Client: The target is a YD repeat-containing protein from Geodermatophilus: MWPASPPGPVRAGAHHDHRHGHPRAGDARAAALRTLDRRVGTRAVSDPGGLGGEVRYEWMAGGCWLVQHVDLRHGDEHDRGAECTGWDESSGELRSHSFGSRGELLEYTYRIEGDLLTTWFGGTDSPARFEGRSSADGTVNEGAWQWPGGGCASTMTRC

The starting design is a 64-residue minibinder: MKNLTFQEKKEKLKELGKKIREKNKKLGTSKLTDEDFTKILEIIGPFSYRSPHFYFRILLRYLR

A model of the two together, with the target as the first chain:
């Protein structure tokens, strides 16, 4: 998955000023970031159309950004790059910024709720989104992309 | 829908990206419309399992 956008404004997230009636800003961030833990590791990527390669996820020092290192091929296209996924305070979602080796910038928004992965191309107001469900061991995600005027069934294979 | 090769899809996305850029310049926007996404689907086709990354990356080269 390959999103790109600048992150929203970042509050001083480690310090929570004990404001009255404010239940959950730090909790929401921490919970969302924990949903990314299951992605850590190296995954083979393939699809029946001939896409192939690997992605490797690791936490950046500090635990605020999950970095995905990408090496994917299809036809004469070879994408080597990186994607960083972190908490976007302005939207209250996980957002990522994908940097392709030819200078491409893409943004995605992710939501992981149990085994359900939702990925939007851009923000959550985007009409283009993926919905899929992970296998019990997390090695396969199966779902579909949807957009206006129809949909395109897709099996997203991450290993 | 047609059985397009990957190279044919690249060429059609190039043309679409240029048209969208010209339209968006006139309208003062950077957003894709529902019609734009419908045209992308027509090019990609219903049997593509490819990551949208590759197709949007190709399109983006021509939107900027």
């Amino acid at each position: 998955m390959w999103p790109a956008s600048p992150p929203g404004p970042v509050r001083a997230g480690a310090h929570h000023d004990h404001r009255h009636g404010h239940p959950r800003a730090g909790d929401a961030r921490a919970a969302a970031l924990r949903t990314l833990d299951r992605r850590v590791g190296t995954r083979a990527v393939s699809d029946p159309g001939g896409l192939g390669g690997e992605v490797r996820y690791e936490w950046m020092a500090g635990g605020c950004w999950l970095v995905q290192h990408v090496d994917l091929r299809h036809g004469d296209e070879h994408d080597r790059g990186a994607e960083c996924t972190g908490w976007d305070e302005s939207s209250g979602e996980l957002r990522s910024h994908s940097f392709g080796s030819r200078g491409e910038l893409l943004e995605y928004t992710y939501r992981i709720e149990g085994d359900l992965l939702t990925t939007w191309f851009g923000g959550t107001d985007s009409p283009a989104r993926f919905e899929g469900r992970s296998s019990a061991d997390g090695t396969v995600n199966e779902g579909a992309w949807q957009w206006p005027g129809g949909g395109c069934a897709s099996t997203m294979t991450r290993c | 829908m047609k059985n397009l090769t990957f190279q044919e899809k690249k060429e059609k996305l190039k043309e679409l990206g240029k048209k969208i850029r010209e339209k968006n310049k006139k309208l003062g926007t950077s957003k894709l419309t529902d019609e734009d996404f419908t045209k992308i689907l027509e090019i990609i086709g219903p049997f593509s399992y490819r990551s949208p990354h590759f197709y949007f990356r190709i399109l983006l080269r021509y939107l900027r």

Consultant: Every structure here, and every gain, loss or lack of change in binding, is computed rather than measured.

Client: The binder's Leu41, in helix 2, rests against target Trp147. After Leu41Phe, does it bind more or less avidly?

Consultant: Apparently neither; predicted binding looks about the same. The phenylalanine meets the same tryptophan, so either hydrophobic side chain seems to serve. The starting sequence remains the working design.

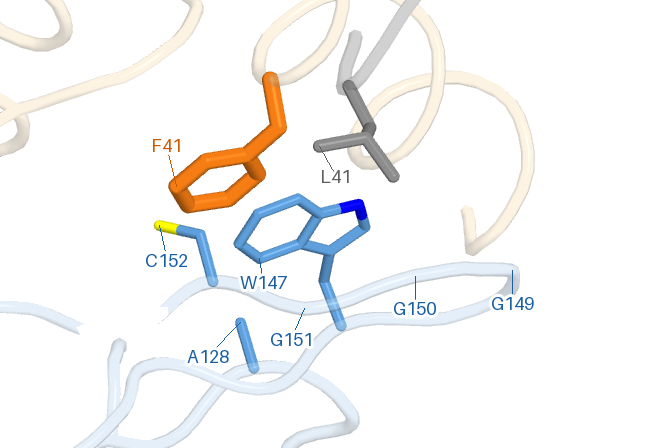
Leu41Phe near target Trp147 and Gly149 to Cys152, with the old side chain gray, the new one orange and target residues blue. These views use one predicted model apiece and draw its polar contacts as dashes; only those that persist from model to model count as bonds in the text.

Client: Phe6 in binder helix 1 lies against target His74, Gly75 and Glu77, while Thr38 in helix 2 hydrogen-bonds to the backbone of target Pro148. Phe6Asn + Thr38Glu: good idea or bad idea for binding?

Consultant: Bad idea; predicted binding drops, and the mutant is set aside. It cannot be placed reliably on the target. Losing the ring or the hydroxyl could matter, but their effects can't be separated.

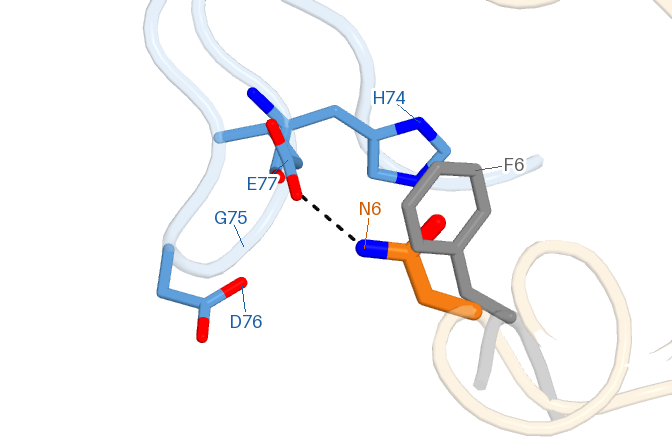
Phe6Asn beside target His74, Gly75, Asp76 and Glu77.

Client: Phe6Gln + Tyr49Val replaces that same ring and a helix 3 tyrosine that only grazes target Ser154 and Met156. Does it reduce the binder's hold?

Consultant: Yes, the predicted hold is reduced, so the working design stays. Again, no trustworthy bound structure emerges. Both double mutants remove Phe6, which suggests that its ring matters, though neither isolates it.

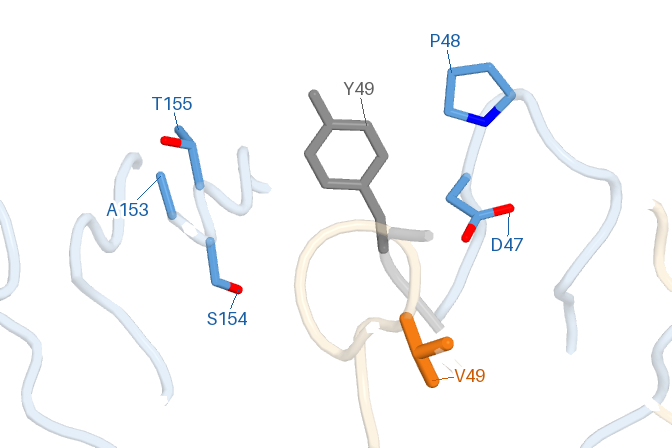
Tyr49Val with target Asp47, Pro48 and Ala153 to Thr155.

Client: Phe37 in binder helix 2 touches target Pro127 and Ala128. What's the binding verdict on Phe37Asp?

Consultant: Unfavorable: weaker predicted binding, and the mutation is dropped. The mutant's placement is too uncertain to give contacts, but a carboxylate would probably pay to shed water beside these nonpolar residues.

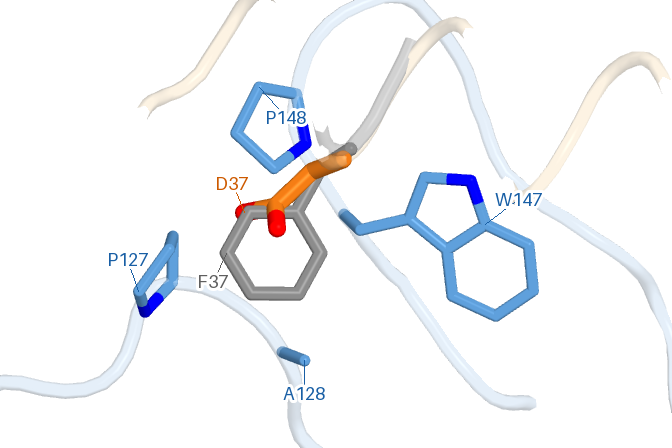
Phe37Asp, overlaid on the working design's pose, near target Pro127, Ala128, Trp147 and Pro148.

Client: Thr38Val removes the binder hydroxyl that bonds to the backbone of target Pro148. Tell me whether it affects binding.

Consultant: It doesn't appear to in the predictions. Valine nestles against target Trp147 and Pro148, while binder Asp34 loses touch with that proline. Nonpolar contact may offset the missing hydrogen bond. Thr38 stays.

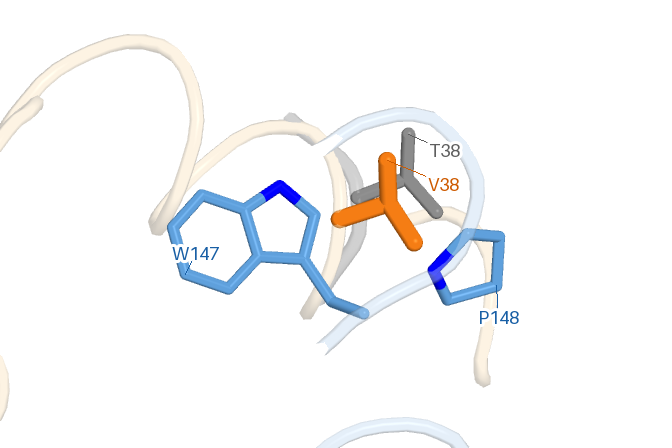
Thr38Val beside target Trp147 and Pro148, with the old binder overlaid on the new pose.

Client: Binder Phe37 meets target Pro127 and Ala128, and binder Leu41 meets target Trp147. After Phe37Ser + Leu41Trp, is binding more or less avid?

Consultant: Apparently neither, as modelled. The binder shifts, setting the serine against target Pro148 and the tryptophan against target Trp147 and Cys152, and its Thr38 loses the hydrogen bond. The larger residue might compensate for the smaller one. Neither is kept.

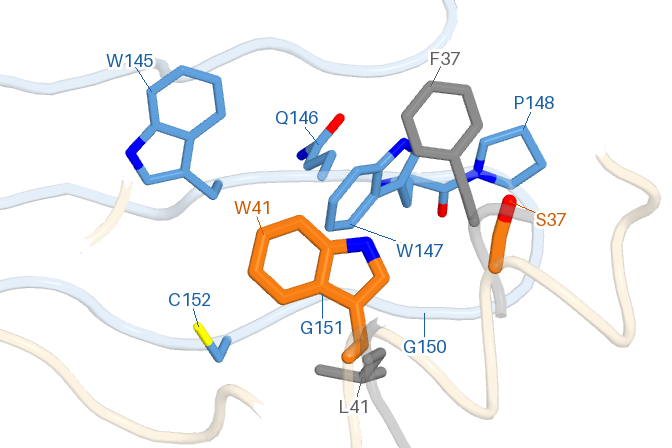
Phe37Ser + Leu41Trp near target Trp145, Trp147, Pro148 and Cys152.

Client: Pro52 in binder helix 3 sits against target Trp145. Is Pro52Ala a good or bad idea?

Consultant: Good idea; predicted affinity rises. Alanine still touches Trp145, and binder Arg50, Phe56 and Leu60 gain contacts with target Leu51, Trp145 and Phe121, respectively. Alanine has the backbone NH that proline lacks, which may let the helix settle better against the target's strands. Pro52Ala enters the working design.

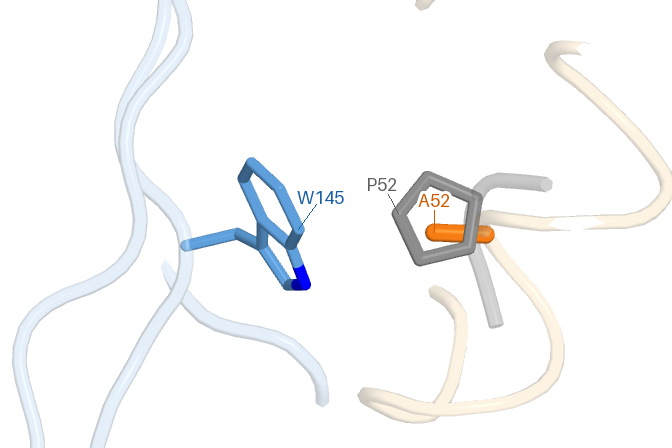
Pro52Ala beside target Trp145.

Client: Binder Phe37 now touches target Phe121, Pro127, Ala128, Trp147 and Pro148, and Phe47, in a binder loop, touches target Trp145 and Trp147. Does Phe37Tyr + Phe47Tyr loosen the hold?

Consultant: No, the computed hold is essentially unaffected. Binder Tyr37 keeps target Pro127 and Ala128, and Tyr47 meets target Trp145 and Cys152. The added hydroxyls find no evident partners on the target, and both phenylalanines stay.

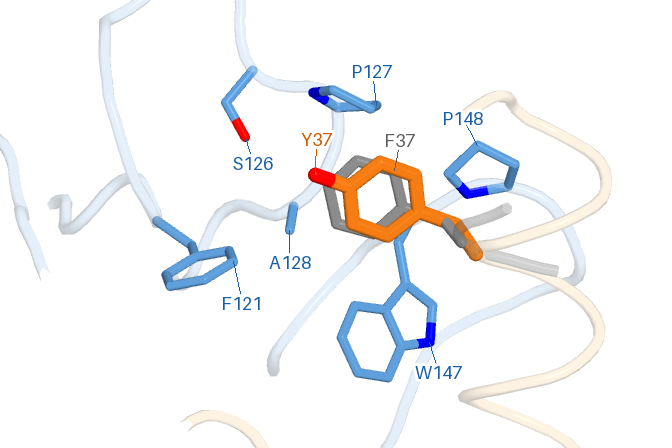
Phe37Tyr among target Phe121, Pro127, Ala128, Trp147 and Pro148.

Client: Binder Leu41 now lies against target Trp147 and Gly150, and His53 in helix 3 hydrogen-bonds to target Asp79. What's the verdict on Leu41Phe + His53Arg?

Consultant: Favorable: stronger predicted binding, and both join the working design. Arginine forms a salt bridge with target Glu83 and leans on Tyr108, while phenylalanine spreads over target Trp147 and Gly149 to Gly151. Leu41Phe alone was neutral earlier, which points toward the new charge pair, but that was before Pro52Ala, so the credit remains uncertain.

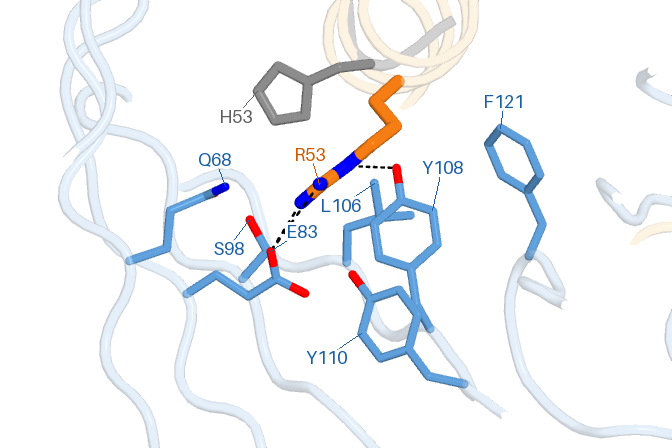
His53Arg with target Glu83, Leu106, Tyr108 and Tyr110.

Client: Phe54 in binder helix 3 contacts target Leu51, Leu72, His74, Glu77 and Asp79. Tell me whether Phe54Met affects binding.

Consultant: It seems to: modelled binding weakens. Methionine reaches most of the same target residues, exchanging Glu77 for Arg73. A flexible chain probably fills this site less well than a broad, rigid ring. Phe54 is retained.

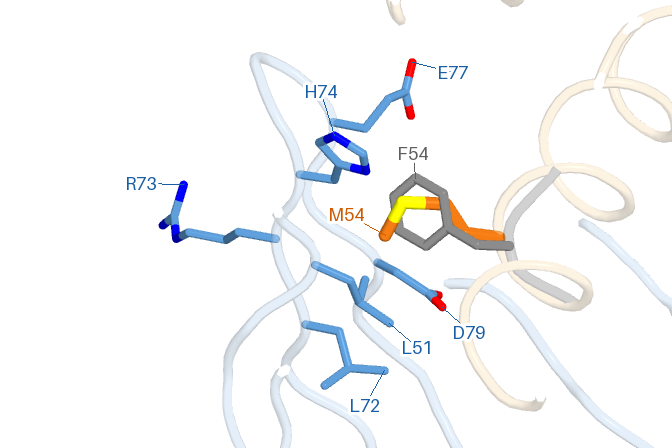
Phe54Met among target Leu51, Leu72, Arg73, His74, Glu77 and Asp79.

Client: Binder Arg53 pairs with target Glu83 and touches Tyr108. After Arg53Ile, does the binder bind more or less avidly?

Consultant: Less avidly, the prediction suggests. Isoleucine keeps the tyrosine contact but cannot form the salt bridge, which supports a role for the charge. The working design keeps arginine.

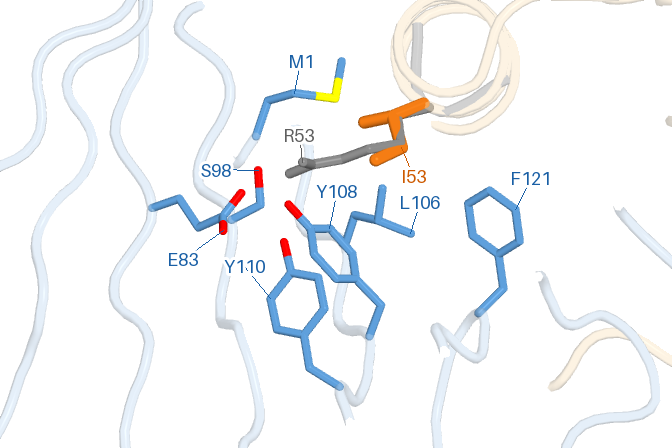
Arg53Ile near target Glu83, Leu106, Tyr108 and Tyr110.

Client: Binder Thr38 currently rests on target Gly149. Thr38Ser: good idea or bad?

Consultant: Bad idea; expected binding drops. Serine hydrogen-bonds to the backbone of target Pro148, but binder Phe41 loses contact with target Gly149 and Gly150. Threonine's shape may fit this loop better, and it stays.

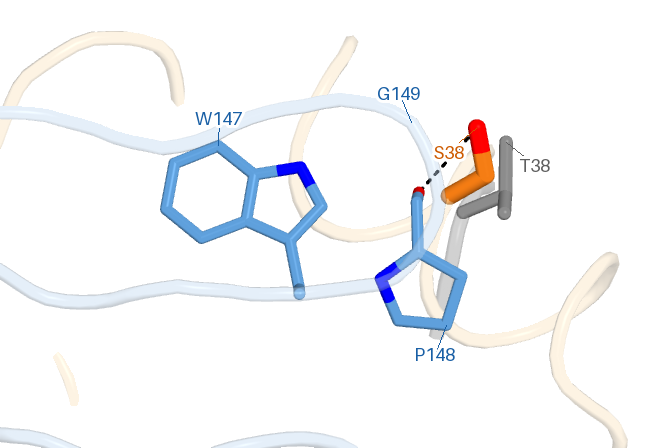
Thr38Ser beside target Trp147, Pro148 and Gly149.

Client: Does Thr38Val, at that same contact with target Gly149, reduce this working design's hold?

Consultant: Yes, the predicted hold is reduced, and valine is not adopted. It touches target Pro148, and binder Phe41 again loses those two glycines. This setting may favor having both threonine's methyl and its hydroxyl. The same mutation was neutral in the starting design, so its effect depends on the surrounding sequence.

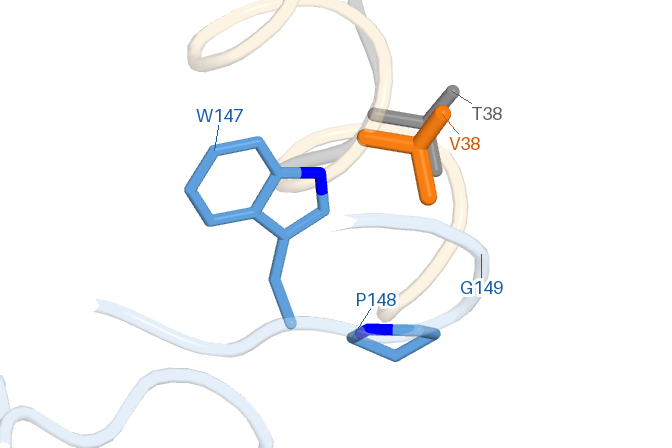
Thr38Val with target Trp147, Pro148 and Gly149.

Client: Leu60 in binder helix 3 touches target Leu106. What's the binding verdict on Leu60Ala?

Consultant: Very favorable: much stronger predicted binding. Alanine sits against target Glu104 and Leu106. Binder Leu32 and Phe37 gain contact with target Phe121, and binder Phe41 with target Ala128, although some contacts around target Trp147 and Gly149 go. The smaller side chain probably lets the binder seat more closely. Leu60Ala is carried forward.

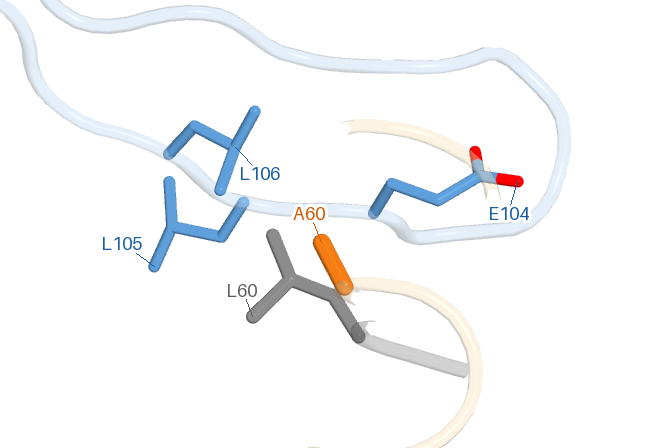
Leu60Ala beside target Glu104, Leu105 and Leu106.

Client: Binder Phe37 now contacts target Phe121, Pro127, Ala128 and Pro148. Tell me whether Phe37Thr affects binding.

Consultant: It doesn't appear to; computed binding is similar. Threonine keeps all those partners except Phe121, so a ring seems dispensable here. The working design is unchanged.

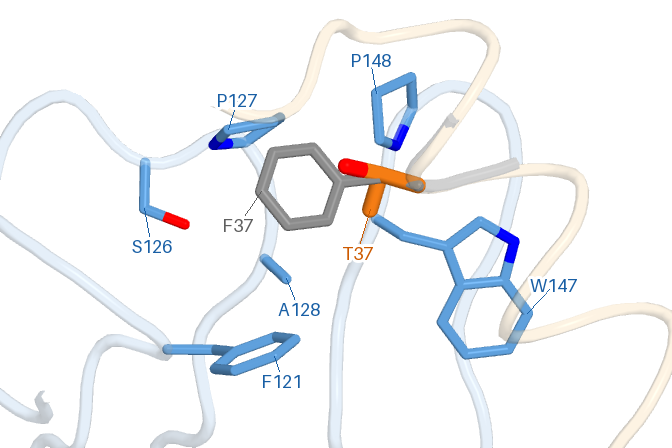
Phe37Thr among target Phe121, Pro127, Ala128 and Pro148.

Client: Binder Ala60 lies against target Glu104 and Leu106. After Ala60Ile, is binding more or less avid?

Consultant: Far less avid, by prediction. Isoleucine touches target Leu106 and Phe121, but binder Leu32, Phe41 and Phe54 lose contact with target Phe121, Trp145 and Arg73, respectively. Like leucine, it probably props the surfaces apart. Alanine stays.

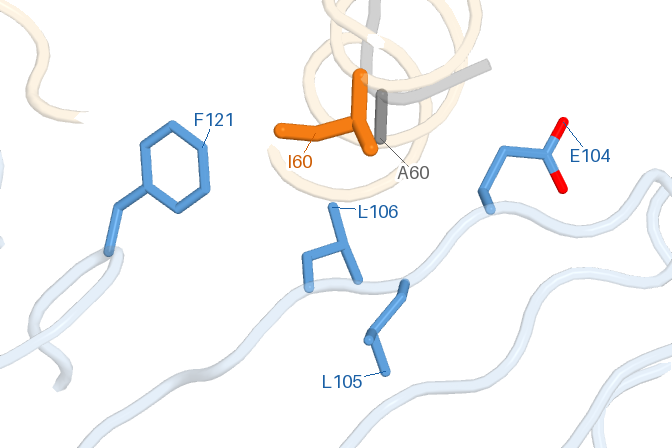
Ala60Ile near target Glu104, Leu105, Leu106 and Phe121.

Client: Lys10 in binder helix 1 forms salt bridges with target Asp76 and Glu77. Lys10Tyr: good or bad for binding?

Consultant: Neither, really. Predicted binding holds steady. Tyrosine lies against Glu77, while the salt bridges go, as does the hydrogen bond from binder Gln7 to target Asp76. Those polar contacts may add little because water competes for them. Lys10 remains.

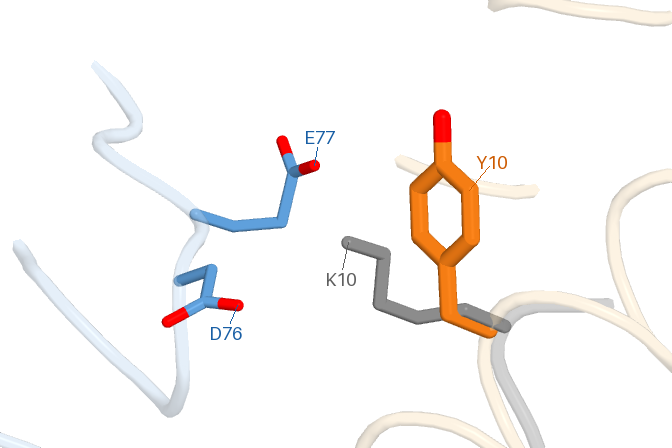
Lys10Tyr beside target Asp76 and Glu77.

Client: Binder Phe37 touches target Phe121, Pro127, Ala128 and Pro148, and Phe56 in helix 3 touches target Tyr108, Phe121 and Trp145. Does Phe37Ile + Phe56Ile reduce the hold?

Consultant: No, the modelled hold is about the same. Binder Ile37 meets target Phe121 and Pro127, and Ile56 meets target Leu106 and Phe121, so the hydrophobic patch apparently stays adequately covered. Neither mutation is taken up.

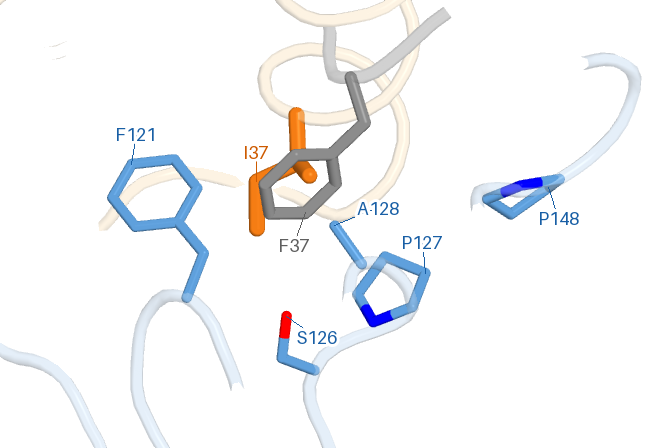
Phe37Ile among target Phe121, Pro127, Ala128 and Pro148.

Client: Which design ranks highest overall?

Consultant: The one carrying Leu41Phe + Pro52Ala + His53Arg + Leu60Ala, which is predicted to bind far better than the start: MKNLTFQEKKEKLKELGKKIREKNKKLGTSKLTDEDFTKIFEIIGPFSYRSARFYFRILARYLR

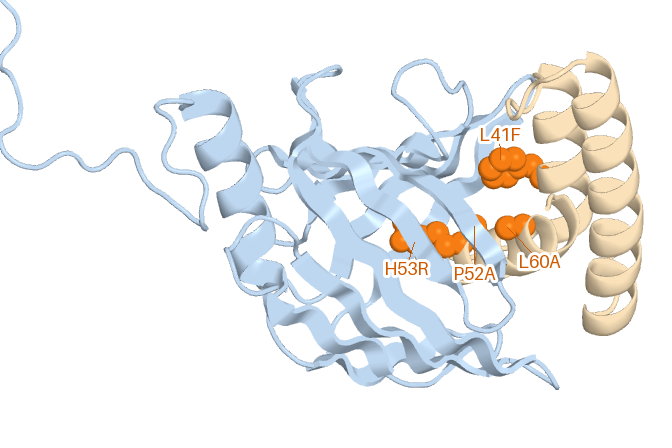
The final complex, with the target pale blue, the binder pale orange and side chains that differ from the start as orange spheres.

Client: What does this target want from a binder?

Consultant: The predictions favor a helix 3 that lies close against the target's strands. That means alanine at binder position 60, where size seems to matter most, and alanine over proline at 52. They also favor an aromatic ring at 54, against target Leu51 and Leu72, and arginine at 53 to reach target Glu83.

In helix 2, they favor a hydrophobic residue at 41 against target Trp147 and, in the improved setting, threonine at 38. The binder's Phe6 is probably worth keeping, though it never changes alone. The same goes for its Tyr49, which in the final model lies among target Leu117, Phe130, Trp145 and Met156 and hydrogen-bonds to Thr119.

Binder positions 10 and 37 look more forgiving, as do 47 and 56 within the double mutants. The predictions argue against aspartate at 37, methionine at 54, isoleucine at 53 and, above all, a bulky leucine or isoleucine at 60.